# A nanobody against CDP-glucose 4,6-dehydratase

How do you grip a surface that mixes charged side chains, hydrophobic patches and exposed backbone? Polar groups give up water when they are covered, so a binder has to offer them new partners while still fitting the nonpolar parts. That is the problem posed by this site on CDP-glucose 4,6-dehydratase from Candidatus Accumulibacter, where the sequence used may be a single domain. All structures and outcomes here are computed, and none comes from an experiment.

Target: MEELVIQPAFWKDRRVLLTGHTGFKGSWLAMWLQSMGARVVGYALPPSTQPNLFELAGLARQMVSILADIRDPERLRRAFTDHPPEVVFHLAAQARINLFCP

Starting nanobody: QVQLQESGGGLEQAGDSLRLSCAASGLLFSWAPMGWFRQAPGKEREFVAYISYSGASTYYTNSVKGRFTISRDNAKNTVYLQMNSLKPEDTAVYYCARSNTIDYYEDESTYSYWGQGTQVTVSS

Predicted structure:
Amino acid sequence: MEELVIQPAFWKDRRVLLTGHTGFKGSWLAMWLQSMGARVVGYALPPSTQPNLFELAGLARQMVSILADIRDPERLRRAFTDHPPEVVFHLAAQARINLFCP
Amino acid sequence: QVQLQESGGGLEQAGDSLRLSCAASGLLFSWAPMGWFRQAPGKEREFVAYISYSGASTYYTNSVKGRFTISRDNAKNTVYLQMNSLKPEDTAVYYCARSNTIDYYEDESTYSYWGQGTQVTVSS
């Protein structure tokens, strides 16, 4: 995972779905992936803090951002159907976190 | 940078067909939903059509349903609007735009990048 992230050429044109992009870590990851040329779609609840990095960086204008709950199976299915990813980062976590690529 | 370039506008007779194209450049935005809006003289810009990146979801304003078809060719980064059975009421500047989301697609505030527009004129 870490070696993959530090090789920018891998990410060029890569279709990435990122859950939790409105959080602090998710917003940084979205910006970093985009700086390497990845095409990022975010799926998360609205940011929970003010101020927050997501709004301060203007990410909603820079990427496709789906503001929805990961526990809504129809909305999540539609996101994958409308924007089929090659790589998934799952950061929208409560008690259980899985950071595995599919 | 995202750049959107509409083409294909022109003068048509009522009942004719016309196909608009929107070429998108800029790598970061080629994986995005797209929409068409139009603005008739003296009126506010209105939603016409929306297409998801995969093409699995399409939506139309009621006045064009059954007559207009939105499509896309992702290999060419191009979105199309096929306009059949044109009416004088379709006369407008047509804009393509890049959407930020999968919801509220009729609301122009959810679109962040716009083309310069192409004129469609339909005479009776």

Numbering runs sequentially along each chain and follows no antibody scheme. Each step changes the nanobody and is compared with the baseline, the best design up to that point.

## The strand edge and the target's His83 loop

Step 1 is N100W in CDR3, and predicted binding is weaker. Asn100 pairs backbone to backbone with the target's strand residue Ser65, whereas the tryptophan variant has no reliable docked position. That hydrogen bond needs no particular side chain, so the likely trouble is fitting a large indole beside it.

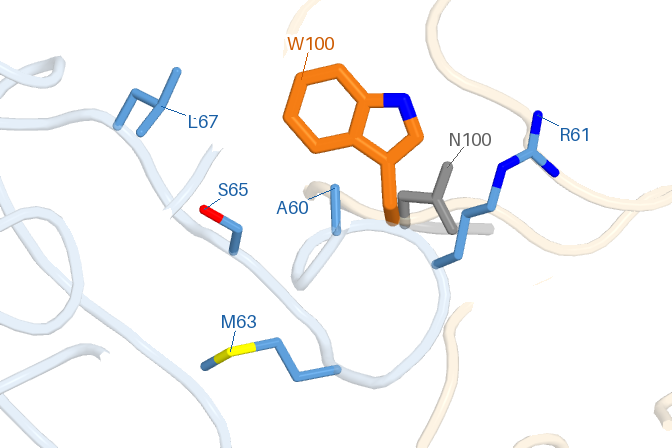
N100W near the target's Arg61, Met63 and Ser65, with the old side chain gray, the new one orange and target residues blue. In every panel, a dashed line is a polar contact in that particular model; the text counts only contacts that most of the models share.

Step 2, Y53N in CDR2, is predicted to diminish binding sharply. Tyr53 only grazes the target's Asp82, His83 and Pro84, yet with asparagine the model cannot settle on a complex. Such light contacts hardly explain the loss, though the ring may help shape the loop.

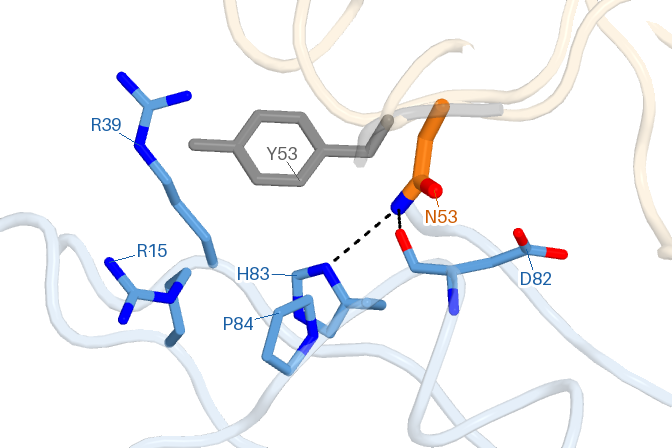
Y53N with the target's Asp82, His83 and Pro84.

With A32F in CDR1, step 3, predicted affinity falls steeply. Ala32 brushes the target's Val64 and His83, and phenylalanine leaves the docking uncertain. There is probably no room for a ring here.

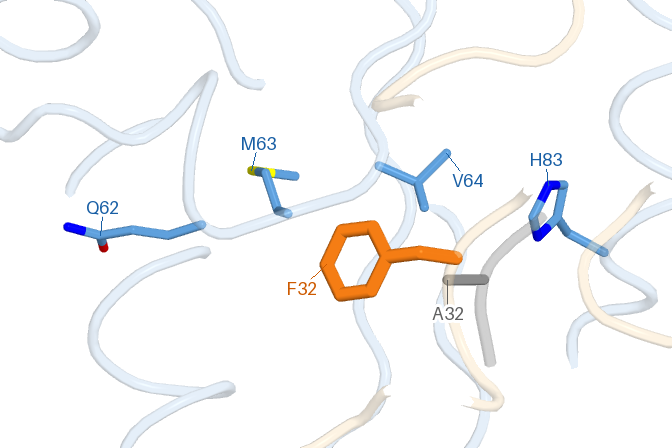
A32F with the target's Val64 and His83.

Step 4, W31Y in CDR1, is predicted to boost binding. Trp31 lies across the target's Arg15, Val16, Arg39, Val40, Val41, His83 and Pro85. Tyrosine covers Arg15, Arg39, Val41, His83 and Pro84, and adds a hydrogen bond to the His83 backbone. The nanobody's Tyr53 also settles against the target's Arg15, His83 and Pro84. A smaller ring with a polar tip seems to suit this partly polar patch, and Tyr31 joins the baseline.

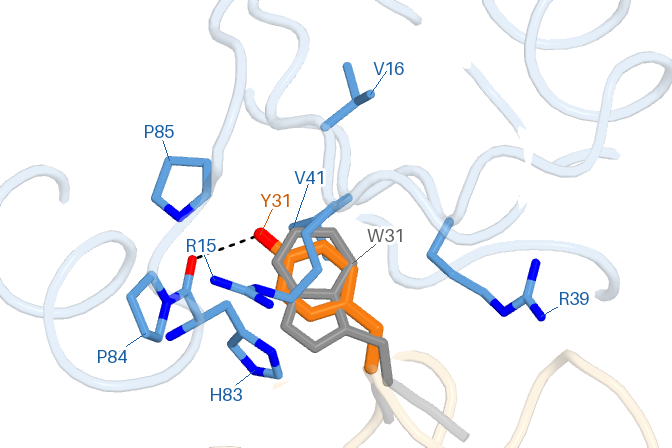
W31Y among the target's Arg15, Arg39, Val41, His83 and Pro84.

## Rim and central contacts

Step 5, S112A in CDR3, leaves predicted binding about the same. Serine hydrogen-bonds to the backbone of the target's Arg61, which alanine merely skims. The bond apparently earns little, perhaps because water can replace it. The baseline keeps serine.

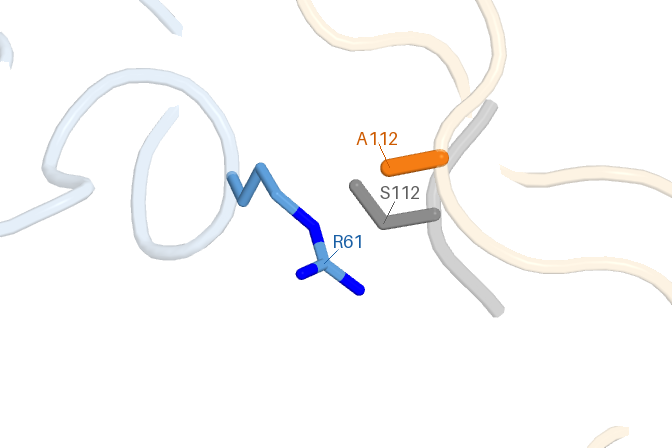
S112A beside the target's Arg61.

For step 6, Y31D, the predicted effect is strongly negative. Tyrosine's broad packing and its bond to the target's His83 give way to no convincing arrangement. Aspartate might look attractive near the target's Arg15 and Arg39, but charge appears to be a poor substitute for a ring.

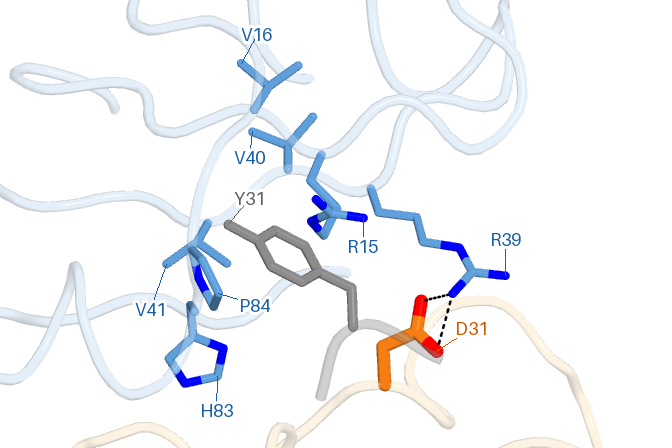
Y31D with the target's Arg15, Arg39, Val41 and His83.

Step 7, Y53K, is predicted to destabilize the complex severely. Tyr53 now rests on the target's Arg15, His83 and Pro84, while the lysine variant cannot be placed with confidence. Losing the flat ring is a plausible cause, as with asparagine, and a positive charge near Arg15 may add to it.

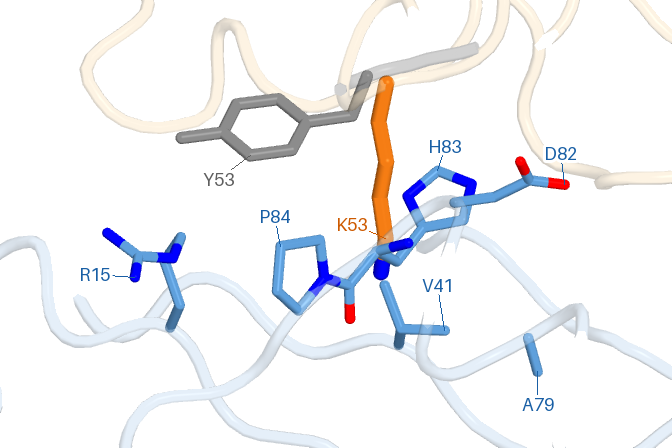
Y53K laid onto the earlier design's pose, near the target's Arg15, His83 and Pro84.

After S52F in CDR2, step 8, predicted binding is far weaker. Ser52 sits against the target's Asp82 and hydrogen-bonds to it, and phenylalanine yields no dependable complex. The ring cannot donate that bond and probably crowds the carboxylate.

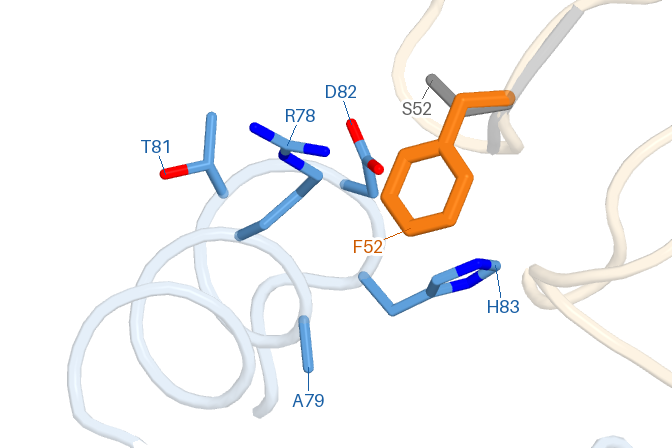
S52F laid onto the earlier design's pose, near the target's Thr81, Asp82 and His83.

Step 9 is S30E in CDR1, and predicted affinity is essentially unchanged. Ser30 makes only slight contact with the target's Arg39. Glutamate packs against it and forms a salt bridge, but also approaches the target's Asp13, so attraction and repulsion may cancel. The nanobody's Tyr59 gains a hydrogen bond to the target's Arg78, with no net benefit. Ser30 stays in the baseline.

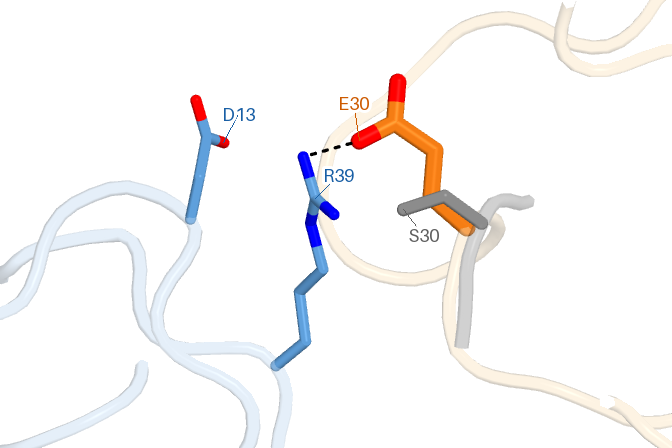
S30E with the target's Asp13 and Arg39.

## CDR3 along the target's strand and helices

Step 10, D103R in CDR3, is predicted to diminish binding greatly. Asp103 forms a salt bridge with the target's helical Arg75, and the reversal leaves no well-defined binding mode. Replacing an ion pair with facing positive charges is the likely reason.

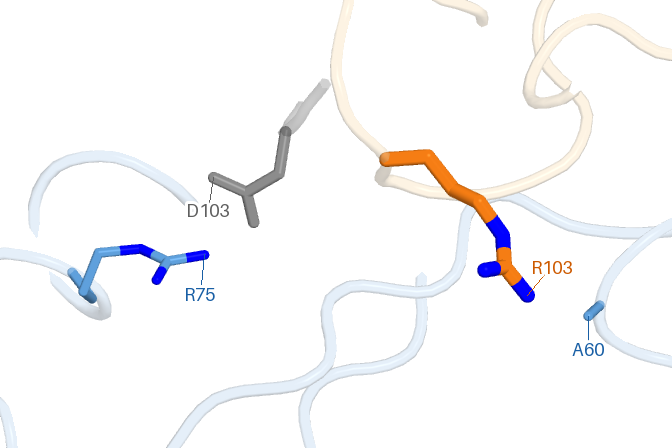
D103R laid onto the earlier design's pose, near the target's Arg75.

With I102P in CDR3, step 11, predicted affinity rises sharply. Isoleucine packs against the target's Ile66, while proline reaches both Val64 and Ile66. The loop's hydrogen bonds shift too: Thr101 lets go of the target's Ser65 backbone, while Arg98 and Asn100 engage the backbone of the target's Gln62 and Arg61, respectively. Proline's compact nonpolar ring may both fit the patch and hold CDR3 in a useful shape. It is carried forward.

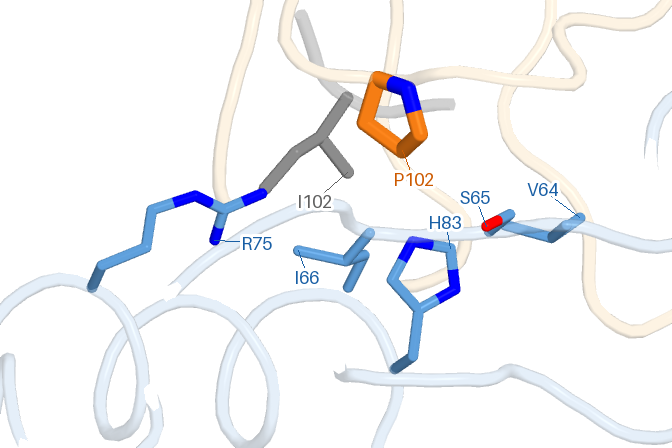
I102P with the target's Val64, Ser65 and Ile66.

Step 12 combines L28G+R98S, in CDR1 and CDR3, and the predicted effect is strongly negative. Leu28 has no lasting target contact, and glycine just grazes the target's Arg39. Serine at 98 loses arginine's bond to the target's Gln62 backbone, and the nanobody's Tyr31 slips off the target's Pro84. The lost bond or a looser CDR1 could be responsible, and this pair cannot separate them.

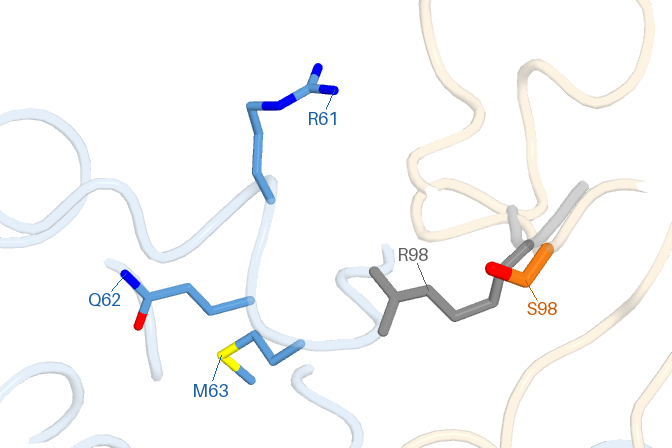
R98S near the target's Arg61, Gln62 and Met63.

## Contacts across the three CDRs

Step 13 tries Y53K on the Pro102 baseline, and predicted binding is much weaker. Tyrosine's packing on the target's Arg15, His83 and Pro84 again gives way to uncertain docking. The altered CDR3 does not appear to compensate.

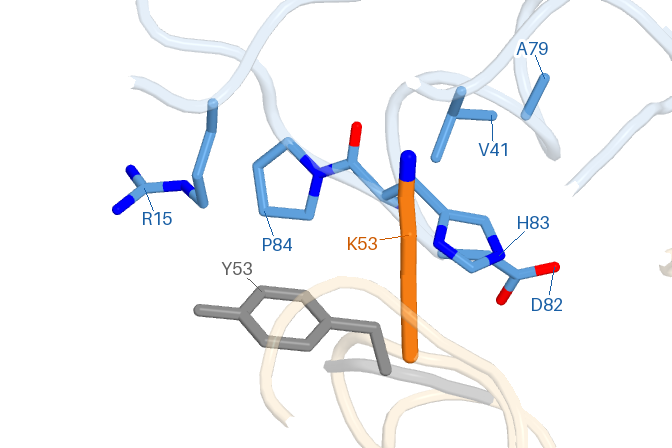
Y53K laid onto the earlier design's pose, with the target's Arg15, Asp82, His83 and Pro84.

Step 14, L28I+S54G, is predicted to destabilize the complex. Neither leucine nor isoleucine at 28 stays in contact with the target. In CDR2, Ser54 hydrogen-bonds to the backbone of the target's Thr81 and Asp82 and nestles against Asp82 and Pro84. Glycine retains only the backbone-to-backbone bond with Asp82. The missing hydroxyl is the likelier cause, although neither change is tested alone.

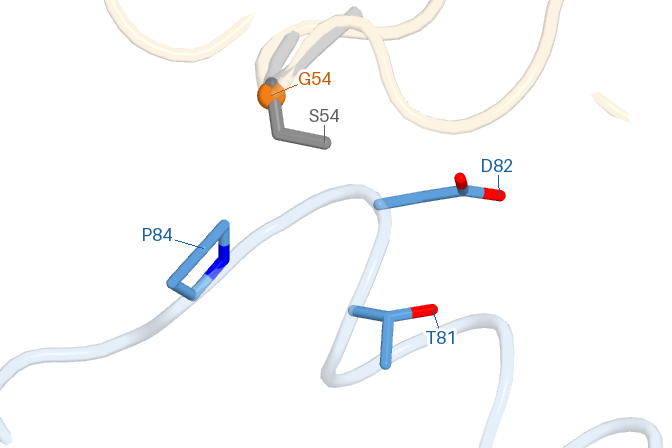
S54G with the target's Thr81, Asp82 and Pro84.

In step 15, P102S, predicted affinity falls. Serine trades proline's packing on the target's Val64 and Ile66 for a hydrogen bond to its Arg75. The nanobody's Thr101 regains its bond to the target's Ser65, while Arg98 and Asn100 lose those they gained in step 11. This reversal supports the idea that proline organizes the loop.

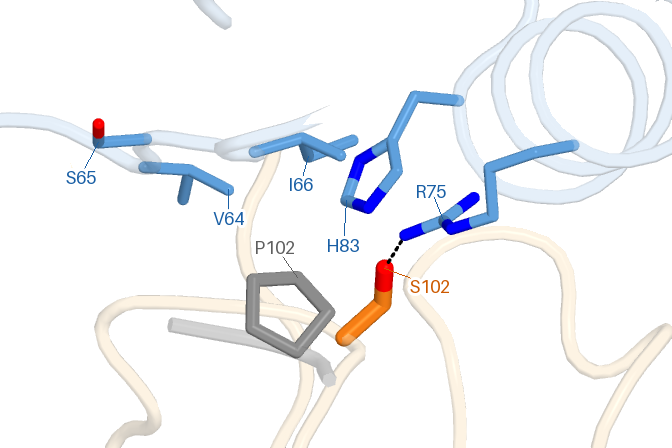
P102S with the target's Val64, Ile66 and Arg75.

Step 16 pairs Y31W+D103G, and predicted binding is far weaker. In this baseline Tyr31 bonds to the target's His83 backbone and packs widely, now also reaching Val16, Val40 and Pro85, while Asp103 pairs with the target's Arg75. The variant has no trustworthy pose. Tryptophan does dock in the starting design, which casts suspicion on the lost salt bridge, but both changes may contribute.

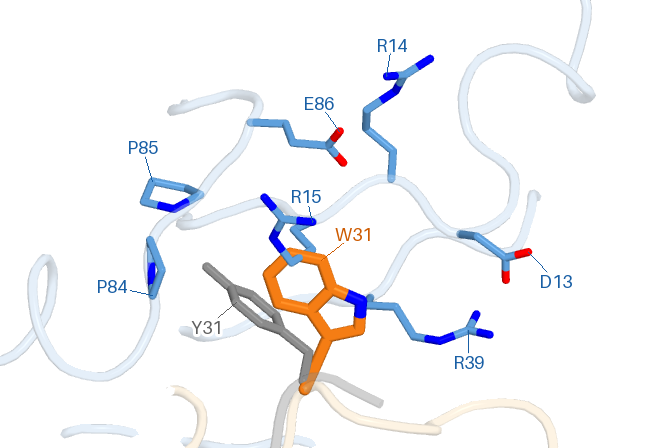
Y31W laid onto the earlier design's pose, near the target's Arg15, Arg39, Pro84 and Pro85.

Step 17, S57Y in CDR2, is predicted to diminish binding substantially. Ser57 hydrogen-bonds to the target's Asp82 through both side chain and backbone. Tyrosine instead leans on the target's Arg78 and Asp82, and the nearby nanobody residue Ser54 loses its side-chain bond to the Asp82 backbone and its packing on Pro84. The ring seems to disrupt a close-fitting polar network.

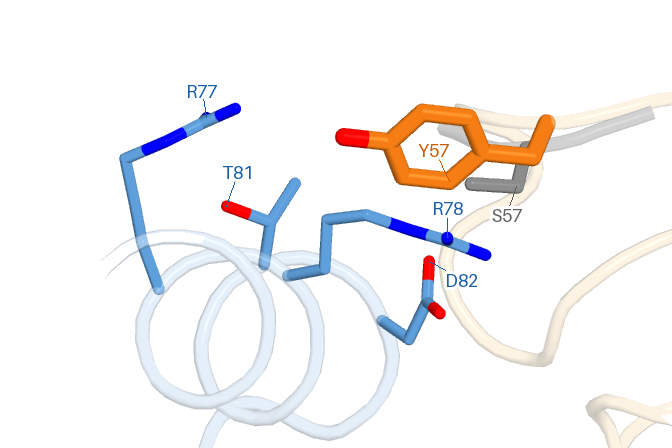
S57Y with the target's Arg78, Thr81 and Asp82.

For step 18, A32T+Y53Q, the predicted effect is negative. Threonine loses alanine's faint contact with the target's Val64 and His83. Glutamine rests on the target's Asp82, leaving Arg15, His83 and Pro84. In CDR1, Tyr31 loses its packing on the target's Val41 and its bond to His83, and Pro33 also leaves His83. New packing by the nanobody's Asn100 and Asp103, on the target's Arg61 and Arg75 respectively, does not make up for this. Either change could unsettle the cluster around His83.

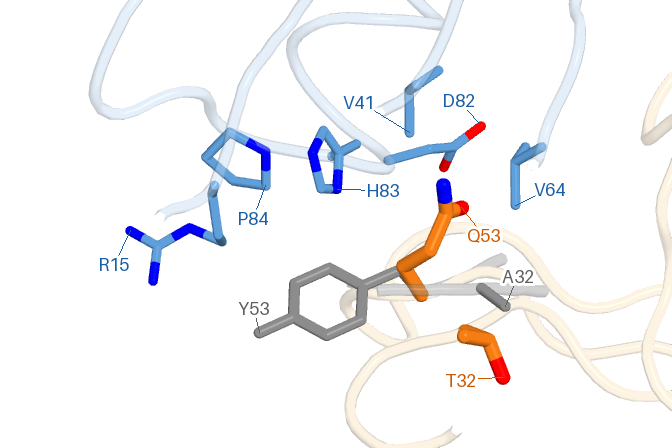
A32T+Y53Q with the target's Arg15, Val64, Asp82 and His83.

Step 19, S30Y+N100V, is predicted to stabilize the complex. Where Ser30 hardly reaches the target's Arg39, tyrosine packs against Arg15 and Arg39 and hydrogen-bonds to Arg15. Valine gives up asparagine's bond to the target's Arg61 backbone, but keeps the Ser65 pairing and packs on Gln62 and Met63. Aromatic rings lie well against arginine, and valine suits an extended backbone with far less bulk than tryptophan. Both are carried forward, with their separate contributions unknown.

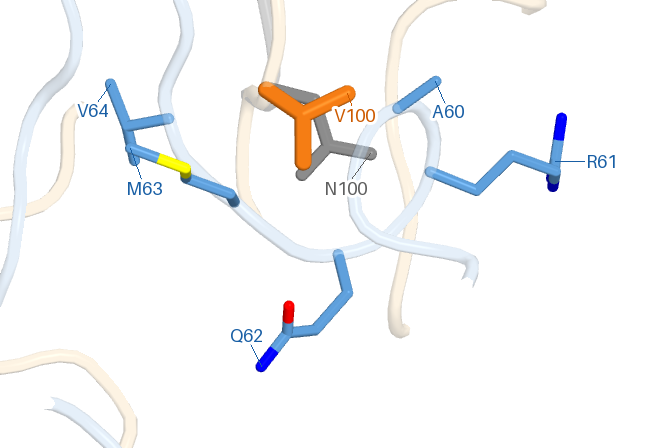
N100V near the target's Arg61, Gln62 and Met63.

## The whole interface

The best design carries S30Y+W31Y+N100V+I102P. Its predicted binding is far stronger than the starting nanobody's, and its interface is modelled with confidence.

Final nanobody: QVQLQESGGGLEQAGDSLRLSCAASGLLFYYAPMGWFRQAPGKEREFVAYISYSGASTYYTNSVKGRFTISRDNAKNTVYLQMNSLKPEDTAVYYCARSVTPDYYEDESTYSYWGQGTQVTVSS

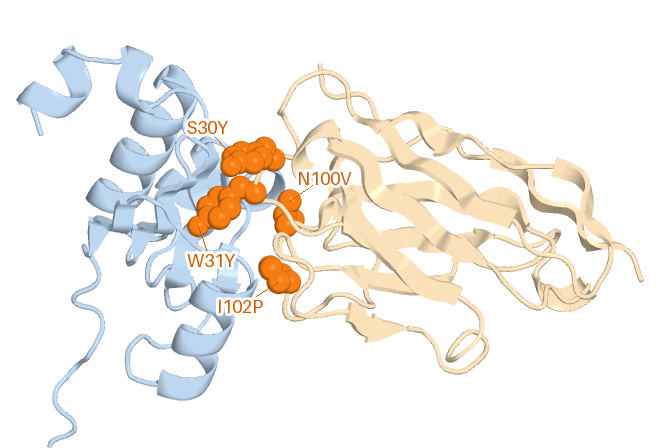
The final complex, with the target pale blue, the nanobody pale orange and side chains that differ from the start as orange spheres.

The predictions favor aromatic cover over the target's Arg15, Arg39, Val41, His83 and Pro84. The nanobody's Tyr31 and Tyr53 supply it, possibly helped by Tyr30, with a small alanine at 32. Around the target's Thr81 and Asp82, they favor small hydrogen-bond donors: serines at nanobody positions 52, 54 and 57.

In CDR3, they favor proline at 102 against the target's Val64 and Ile66, aspartate at 103 facing its Arg75, and a modest side chain at 100 that preserves backbone pairing with its Ser65. Arg98 is worth keeping on less direct evidence, while the hydroxyl at 112 appears dispensable.

The changes to avoid, by these predictions, are bulky rings at nanobody positions 32, 52, 57 and 100, trading the ring at 31 or 53 for a charged or amide side chain, and positive charge at 103.